User: The target is a bacterial two-component transcriptional regulator of the winged helix family.

Target sequence: MVDAGDLVIDLGAATVTRAGERVHLTPREWGVLQMLVAHRGRLVTQRQLLQTVWGPAYTEETQYLRVYMGQLRRKLETDPAHPRHLITEAGRGYRFEVPAAGERPSEDR

Starting antibody Fv, numbered sequentially along each chain: VH: EVQLVESGGGLVQPGGSLRLSCAASGYTFGEYDVHWVRQAPGKGLEWIGGIELVIGAEIFSPKFKGRFTISADTSKNTAYLQMNSLRAEDTAVYYCARYSVFRQFDYWGQGTLVTVSS VL: DIQMTQSPSSLSASVGDRVTITCRASSSSVGNYVHWYQQKPGKAPKLLIYSVSNLQSGVPSRFSGSRSGTDFTLTISSLQPEDFATYYCQQGYSGATFGQGTKVEIK

The two are predicted to dock like this:
């Protein structure tokens, strides 16, 4: 269970809520999110994401990541154009950002 | 109620081509990858690859990347495995299976037999 | 690439026996992305357990799964006649890799 303020992610149950409401993710969308949340606060490279989410034969297909990150941001971010959680590390990969410890999703902020 | 039904198997000569179909029902087809797994007679299971349906991107194991093509027609809730340049070692039962959130295959078709023989 | 090494390759047991099948992953990176399938002769594989220890809907509670490091275990607590089958593990961390299978014969 990862409490990221407005997002609560249960890695064991494969669920995510936004502001207390369940958000539907496809298995492939979940695969991307899970990788980032499991390594939260740390860079996950484009190659790592491709090789784990798409498989060991995939290292260069960065356009797949851009599409899926766009979909995840639209579902999970308050403003997808200015993400607070799903951060691009330009030219390198992506990172899931967790707000300060103890934050909860129940507050209007 | 989730069902996957393979078809298109049969006898083909070495070097030949064959297209398998996987007709899906009982769930929202575009939300789940469809994957192909084969099993040679008396042998274990071997993952071939799949297709994810947001982009329509193929996802192959290293052994099969470049050998086969996977596609889907969402209007027919059907995925396809196109096999070319077939060899005797491609003789197997071919299953399609649905990929789920923990990266398991939760539903499988009954399989279709492909025999590659002179 | 991640290999899954399954043991034993076959076993025979009596109804009521406790049966244990082991699968070893070549990398700890697999985490909890390890699943178990049952396949009866002439039939498609059937998912039994996903993510180490979660029973698939409709699977009897005599089946259980566990993990110790890179060793994953399927246990049948009291073998029944309908459990005659071949069992496969599968990693899903990167692509998919199946173990070679364990055939369980009922005496």
């Amino acid at each position: 269970m990862v409490d990221a303020g407005d997002l609560v992610i249960d890695l064991g149950a494969a669920t995510v809520t936004r502001a207390g409401e369940r958000v539907h993710l496809t298995p492939r969308e979940w695969g991307v999110l899970q990788m980032l949340v499991a390594h939260r606060g740390r860079l996950v490279t484009q190659r790592q994401l491709l090789q784990t989410v798409w498989g060991p034969a995939y290292t260069e297909e960065t356009q797949y990541l851009r599409v899926y990150m766009g979909q995840l941001r639209r579902k999970l971010e308050t403003d997808p154009a200015h993400p607070r959680h799903l951060i691009t590390e330009a030219g390198r990969g992506y990172r899931f950002e967790v707000p300060a410890a103890g934050e909860r999703p129940s507050e209007d902020r | 109620e989730v069902q996957l039904v393979e078809s298109g198997g049969g006898l083909v000569q070495p070097g030949g081509s064959l297209r398998l179909s996987c007709a899906a029902s009982g769930y929202t087809f575009g939300e789940y990858d469809v994957h192909w797994v084969r099993q040679a007679p008396g042998k274990g299971l071997e993952w071939i690859g799949g297709i994810e349906l947001v982009i329509g991107a193929e996802i192959f194991s290293p052994k099969f990347k470049g050998r086969f093509t996977i596609s889907a027609d969402t209007s027919k809730n059907t995925a396809y495995l196109q096999m070319n340049s077939l060899r005797a070692e491609d003789t197997a039962v071919y299953y399609c299976a649905r990929y789920s959130v923990f990266r398991q295959f939760d539903y499988w078709g009954q399989g279709t037999l492909v025999t590659v023989s002179s | 690439d991640i290999q899954m090494t399954q043991s034993p390759s076959s076993l025979s047991a009596s109804v009521g026996d406790r049966v244990t099948i082991t699968c070893r992953a070549s990398s700890s990176s697999v985490g909890n992305y390890v699943h178990w399938y049952q396949q009866k002769p002439g039939k498609a594989p059937k998912l039994l357990i996903y993510s180490v220890s979660n029973l698939q809907s409709g699977v009897p509670s005599r089946f259980s799964g566990s993990r110790s490091g890179t060793d994953f275990t399927l246990t049948i607590s009291s073998l029944q006649p309908e459990d005659f089958a071949t069992y496969y593990c599968q990693q899903g961390y990167s692509g998919a890799t199946f173990g070679q299978g364990t055939k369980v014969e009922i005496k």

All structures and binding outcomes here are computed, not measured.

In the first trial, what does H:S100A/H:F102G do?

Expert: It is predicted to impair binding severely. In the starting heavy chain's CDR-H3, H:Ser100 only grazes the target's Pro27, while H:Phe102 rests against Gly12, Ala13 and Ala14 (target residues carry no prefix). The mutant cannot be placed reliably, so its contacts are unknown. Losing the ring may matter, but the mutations are not separated.

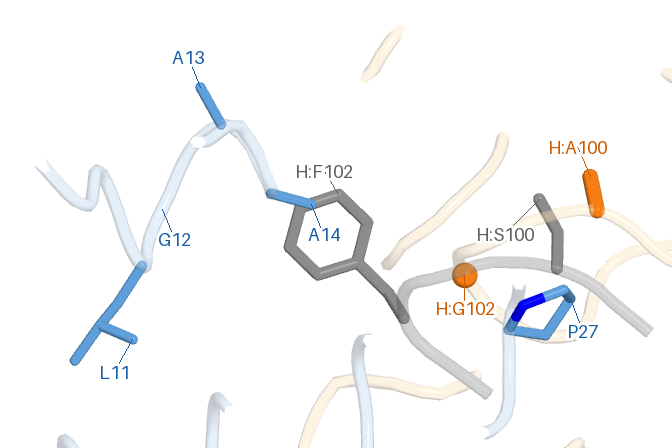
H:S100A/H:F102G near Gly12, Ala13, Ala14 and Pro27, with old side chains gray, new ones orange and target residues blue. Each close-up shows one of several predicted models, with close polar atoms joined by dashes; the text follows the consensus of the predictions, so the two can differ.

User: What about H:Y99Q, also in CDR-H3?

Expert: This ranks lower than the starting design, which remains the running best. H:Tyr99 lies against Pro27 and Arg28 on a target helix, whereas glutamine just brushes Pro27. H:Arg103 also ends up near the like-charged Arg28, and H:Lys65 loses its contacts. A broad ring probably suits this surface better than a flexible amide.

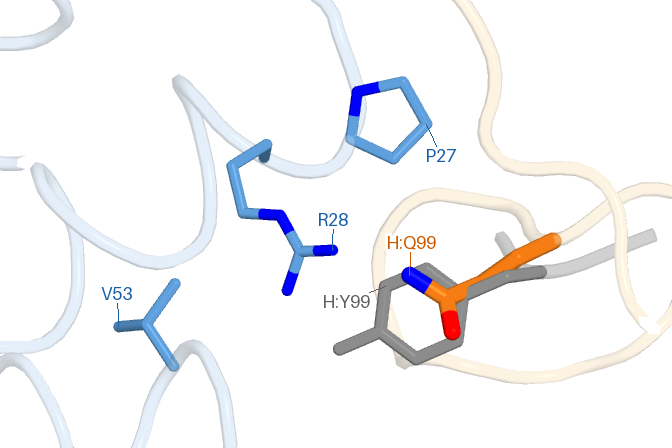
H:Y99Q with Pro27, Arg28 and Val53.

User: And H:V101Y?

Expert: It is predicted to improve binding and becomes the running best. Valine touches Ala14 and Pro27. Tyrosine keeps these, extends to Leu25, Thr26 and Trp30, and hydrogen-bonds to the Leu25 backbone. The larger side chain seems to fill space that valine leaves open.

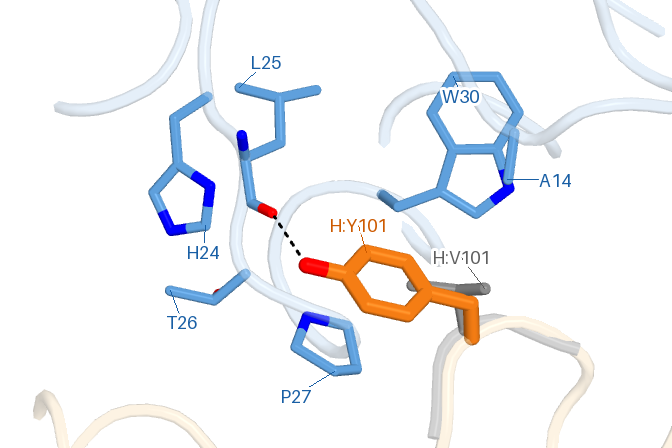
H:V101Y among Ala14, Leu25, Thr26, Pro27 and Trp30.

User: How does H:Y101N/L:Y33R fare?

Expert: It ranks far lower, so H:Tyr101 stays. Asparagine gives up the ring's packing and hydrogen bond, hardly reaching Pro27. In the light chain's CDR-L1, L:Tyr33 hydrogen-bonds to Gln34, but arginine only skims Thr52. Either loss could contribute.

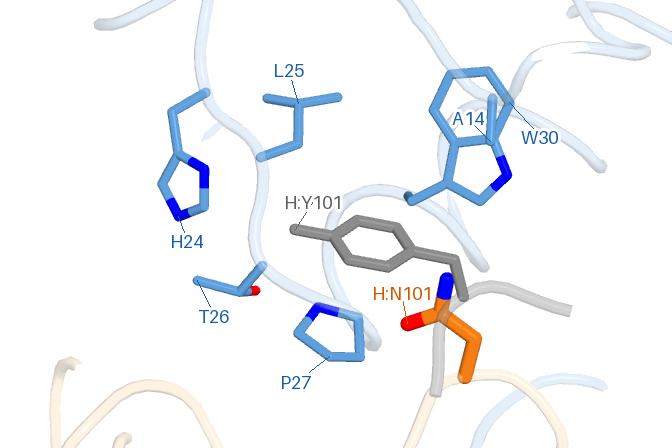
H:Y101N with Ala14, Leu25, Pro27 and Trp30.

User: What happens with H:F102S/L:S94T?

Expert: The result is a much poorer predicted binder and is dropped. Serine makes no lasting contact where H:Phe102 covers Gly12 and Ala14, and neighbouring H:Tyr101 slips off Ala14 and Leu25. In CDR-L3, threonine trades the hydrogen bond from L:Ser94 to the Gln51 backbone for contact with Pro56. Losing the ring plausibly loosens CDR-H3, though both mutations may count.

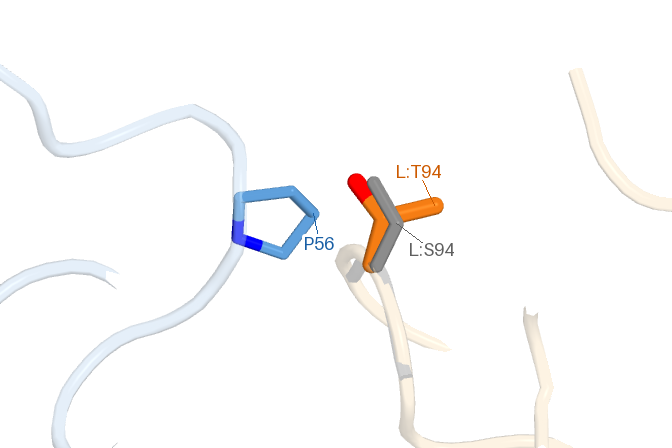
L:S94T near Pro56, with the old binder laid onto the new pose.

User: What does H:S100K/H:R103W do?

Expert: This pair ranks higher and is carried forward. Lysine, like serine, scarcely meets Pro27. Tryptophan keeps the arginine's hydrogen bond to the Thr52 backbone and adds packing against Trp54 and Gly55, where a helix runs into a loop. H:Phe102 gains Gly31, while H:Tyr101 lets go of Leu25 and Thr26. The contacts point toward tryptophan, but this trial cannot divide the credit.

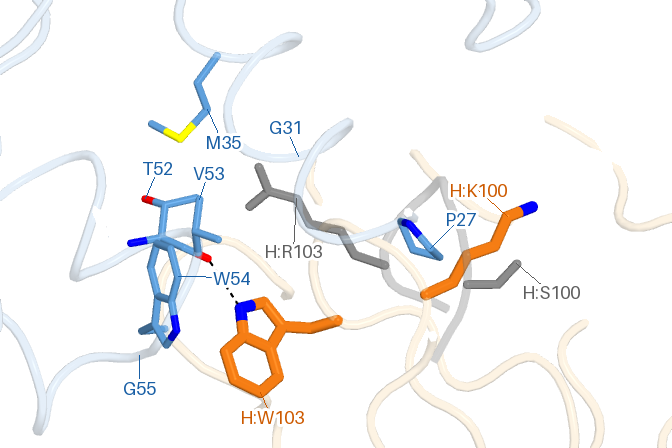
H:S100K/H:R103W with Pro27, Thr52, Trp54 and Gly55.

User: And H:E52D/L:N32S?

Expert: Together they give a better predicted binder, the new running best. In CDR-H2, H:Glu52 sits against Arg28 and Tyr68 and hydrogen-bonds to the latter. Aspartate retains all this, adding a salt bridge with Arg28 and a hydrogen bond to Trp54. The shorter side chain probably positions its carboxylate better. Neither residue at CDR-L1 position 32 touches the target consistently, though an indirect effect is possible.

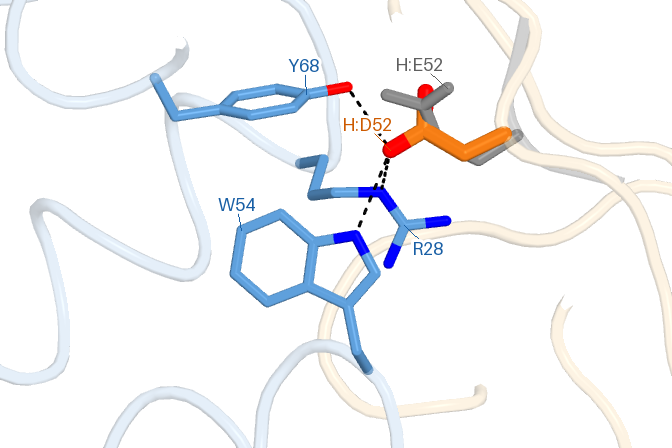
H:E52D with Arg28, Trp54 and Tyr68.

User: What about H:W103S by itself?

Expert: Predicted binding is greatly impaired, and tryptophan is retained. Serine loses both the Thr52 backbone hydrogen bond and the packing on Trp54. H:Phe102 also leaves Met35, and L:Tyr93 leaves Gln48. As a single mutation, this shows that the position matters, perhaps because a large side chain also braces the neighbouring contacts.

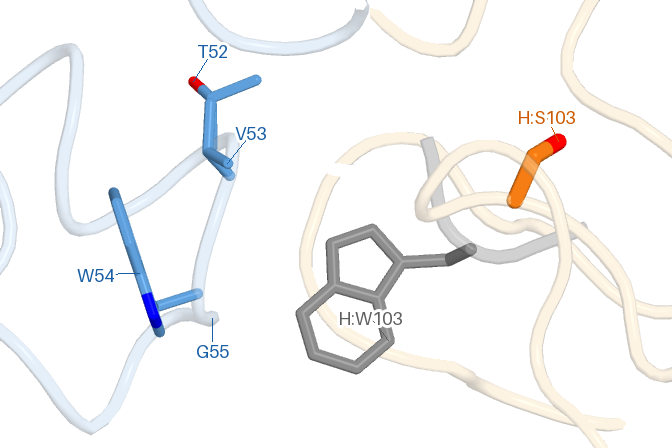
H:W103S beside Thr52, Trp54 and Gly55.

User: How does H:Y101P/H:W103P compare?

Expert: It ranks far below the running best, which stands. H:Pro101 meets Pro27, Arg28, Gly31 and Val53 instead of the tyrosine's Ala14 and Trp30. H:Pro103 keeps none of the tryptophan's contacts. That loss may be enough, and the prolines could also distort CDR-H3 by restricting its backbone.

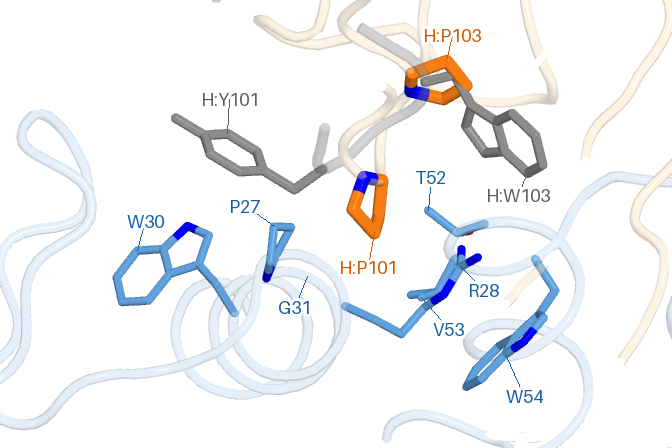
H:Y101P/H:W103P with Pro27, Arg28, Trp30, Thr52 and Trp54.

User: What comes of H:D52P/L:G95E?

Expert: This is a far poorer predicted binder and is set aside. Proline cannot supply the aspartate's salt bridge or hydrogen bonds, and only brushes Arg28, Trp54 and Tyr58. H:Ile59, H:Phe60 and H:Pro62 also lose contacts along the stretch from Trp54 to Tyr58. In CDR-L3, glutamate settles against Pro56, which glycine merely grazes. The disruption around CDR-H2 is the likelier cause.

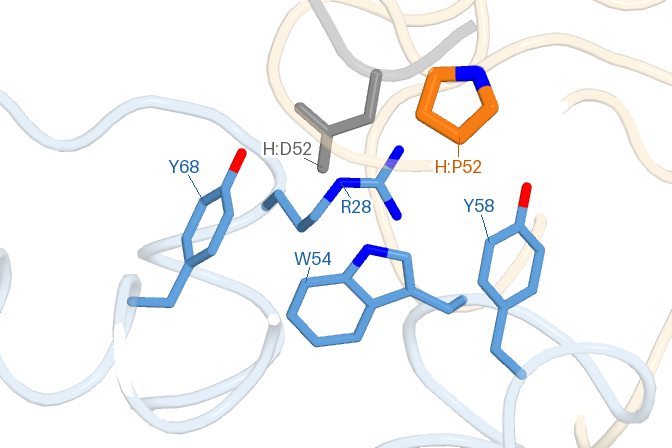
H:D52P with Arg28, Trp54, Tyr58 and Tyr68.

User: And H:E31I/H:Y101L?

Expert: The pair is predicted to impair binding, so neither is kept. In CDR-H1, H:Glu31 hydrogen-bonds to His24 and lies against both it and Thr26, in a target loop. Nonpolar isoleucine keeps only Thr26. H:Leu101 still meets Trp30 but misses Ala14, which tyrosine reaches. Both losses may play a part.

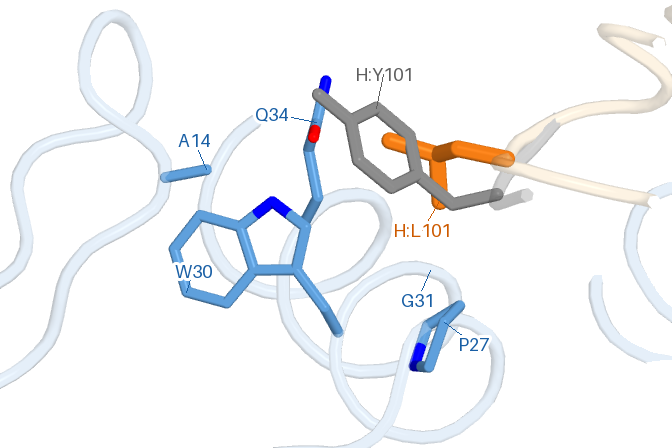
H:Y101L with Ala14, Pro27 and Trp30.

User: What about H:Y101F/L:Y93D?

Expert: It ranks about level, leaving the running best unchanged. Phenylalanine meets Ala14 and Trp30 just as tyrosine does, suggesting that the ring matters more than the hydroxyl. In CDR-L3, aspartate loses the tyrosine's packing and hydrogen bond with Gln48 but preserves the backbone hydrogen bond with Thr52. The Gln48 contact looks dispensable, unless the mutations offset each other.

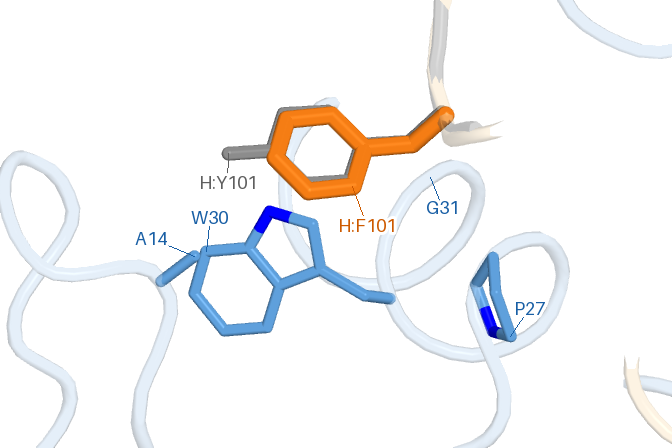
H:Y101F with Ala14, Pro27 and Trp30.

User: What does L:S94R do alone?

Expert: Predicted binding is essentially unchanged, and serine stays. L:Ser94 touches and hydrogen-bonds to Gln51. Arginine still touches Gln51, reaches Pro56 and hydrogen-bonds to Thr52 instead. Meanwhile, L:Tyr93 loses its packing on Gln48 and swaps its backbone hydrogen bond with Thr52 for packing there. The gains and losses appear to cancel.

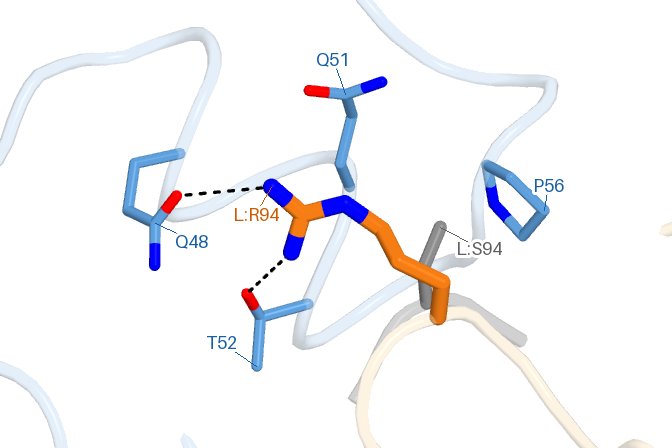
L:S94R with Gln48, Gln51, Thr52 and Pro56.

User: How about H:D52N/L:Y33F?

Expert: It ranks much lower and is not adopted. Asparagine is about the size of aspartate but neutral, and it keeps only the Tyr68 hydrogen bond, losing Arg28 and Trp54. H:Ile55 and H:Lys65 shed contacts too. L:Phe33 rests on Thr52, whereas tyrosine lightly touches Gln34. The missing charge is a plausible explanation, though it is not isolated.

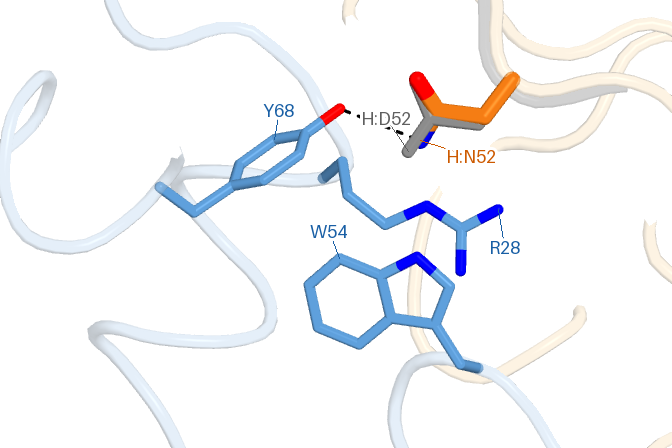
H:D52N with Arg28, Trp54 and Tyr68.

User: And H:A57L/L:S94A?

Expert: These mutations are predicted to impair binding sharply and are dropped. In CDR-H2, leucine lies against Tyr64 just as alanine does. L:Ala94 still touches Gln51 but lacks the serine's hydrogen bond. That loss or the leucine's bulk might contribute, but the contacts do not explain so large a fall.

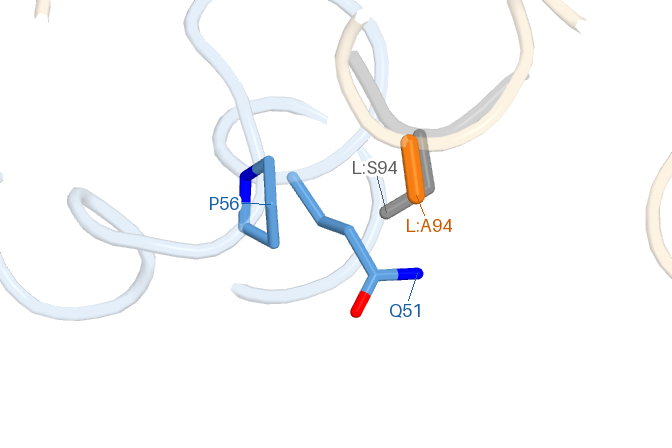
L:S94A with Gln51 and Pro56.

User: Which design is best overall, and what does this target want from a binder?

Expert: The best carries H:E52D/H:S100K/H:V101Y/H:R103W/L:N32S. It ranks far higher than the start, and its interface is predicted with confidence.

Final sequence: VH: EVQLVESGGGLVQPGGSLRLSCAASGYTFGEYDVHWVRQAPGKGLEWIGGIDLVIGAEIFSPKFKGRFTISADTSKNTAYLQMNSLRAEDTAVYYCARYKYFWQFDYWGQGTLVTVSS VL: DIQMTQSPSSLSASVGDRVTITCRASSSSVGSYVHWYQQKPGKAPKLLIYSVSNLQSGVPSRFSGSRSGTDFTLTISSLQPEDFATYYCQQGYSGATFGQGTKVEIK

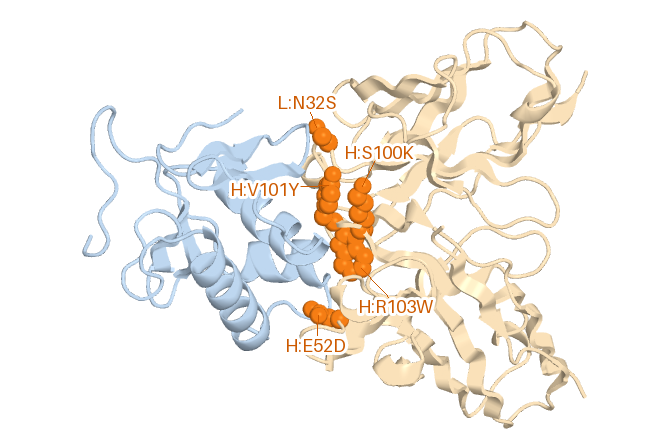
The final complex, with the target pale blue, the binder pale orange and side chains that differ from the start as orange spheres.

The predictions favor an aromatic CDR-H3. Position 101 suits tyrosine, or apparently phenylalanine, against Ala14 and Trp30. H:Phe102 now covers Gly31, Gln34, Met35 and Thr52, and H:Trp103 combines packing on Trp54 with a hydrogen bond to the Thr52 backbone. Tyrosine is also preferred to glutamine at heavy position 99.

Around Arg28, they favor negative charge. H:Asp52 pairs with it while hydrogen-bonding to Trp54 and Tyr68, and H:Asp33, never varied, also forms a salt bridge with it. H:Glu31 provides a polar partner for His24. Other unvaried residues complete the interface: H:Val54 and H:Ile55 give nonpolar contact with the helix bearing Tyr68, while H:Glu58 and H:Phe60 make backbone hydrogen bonds with Tyr58.

Light position 93 looks tolerant, and position 94 accepts serine or arginine, both of which hydrogen-bond to the target. The predictions argue against small residues or prolines in place of the CDR-H3 rings, and against removing the charge at heavy position 52, although much of that evidence comes from paired mutations.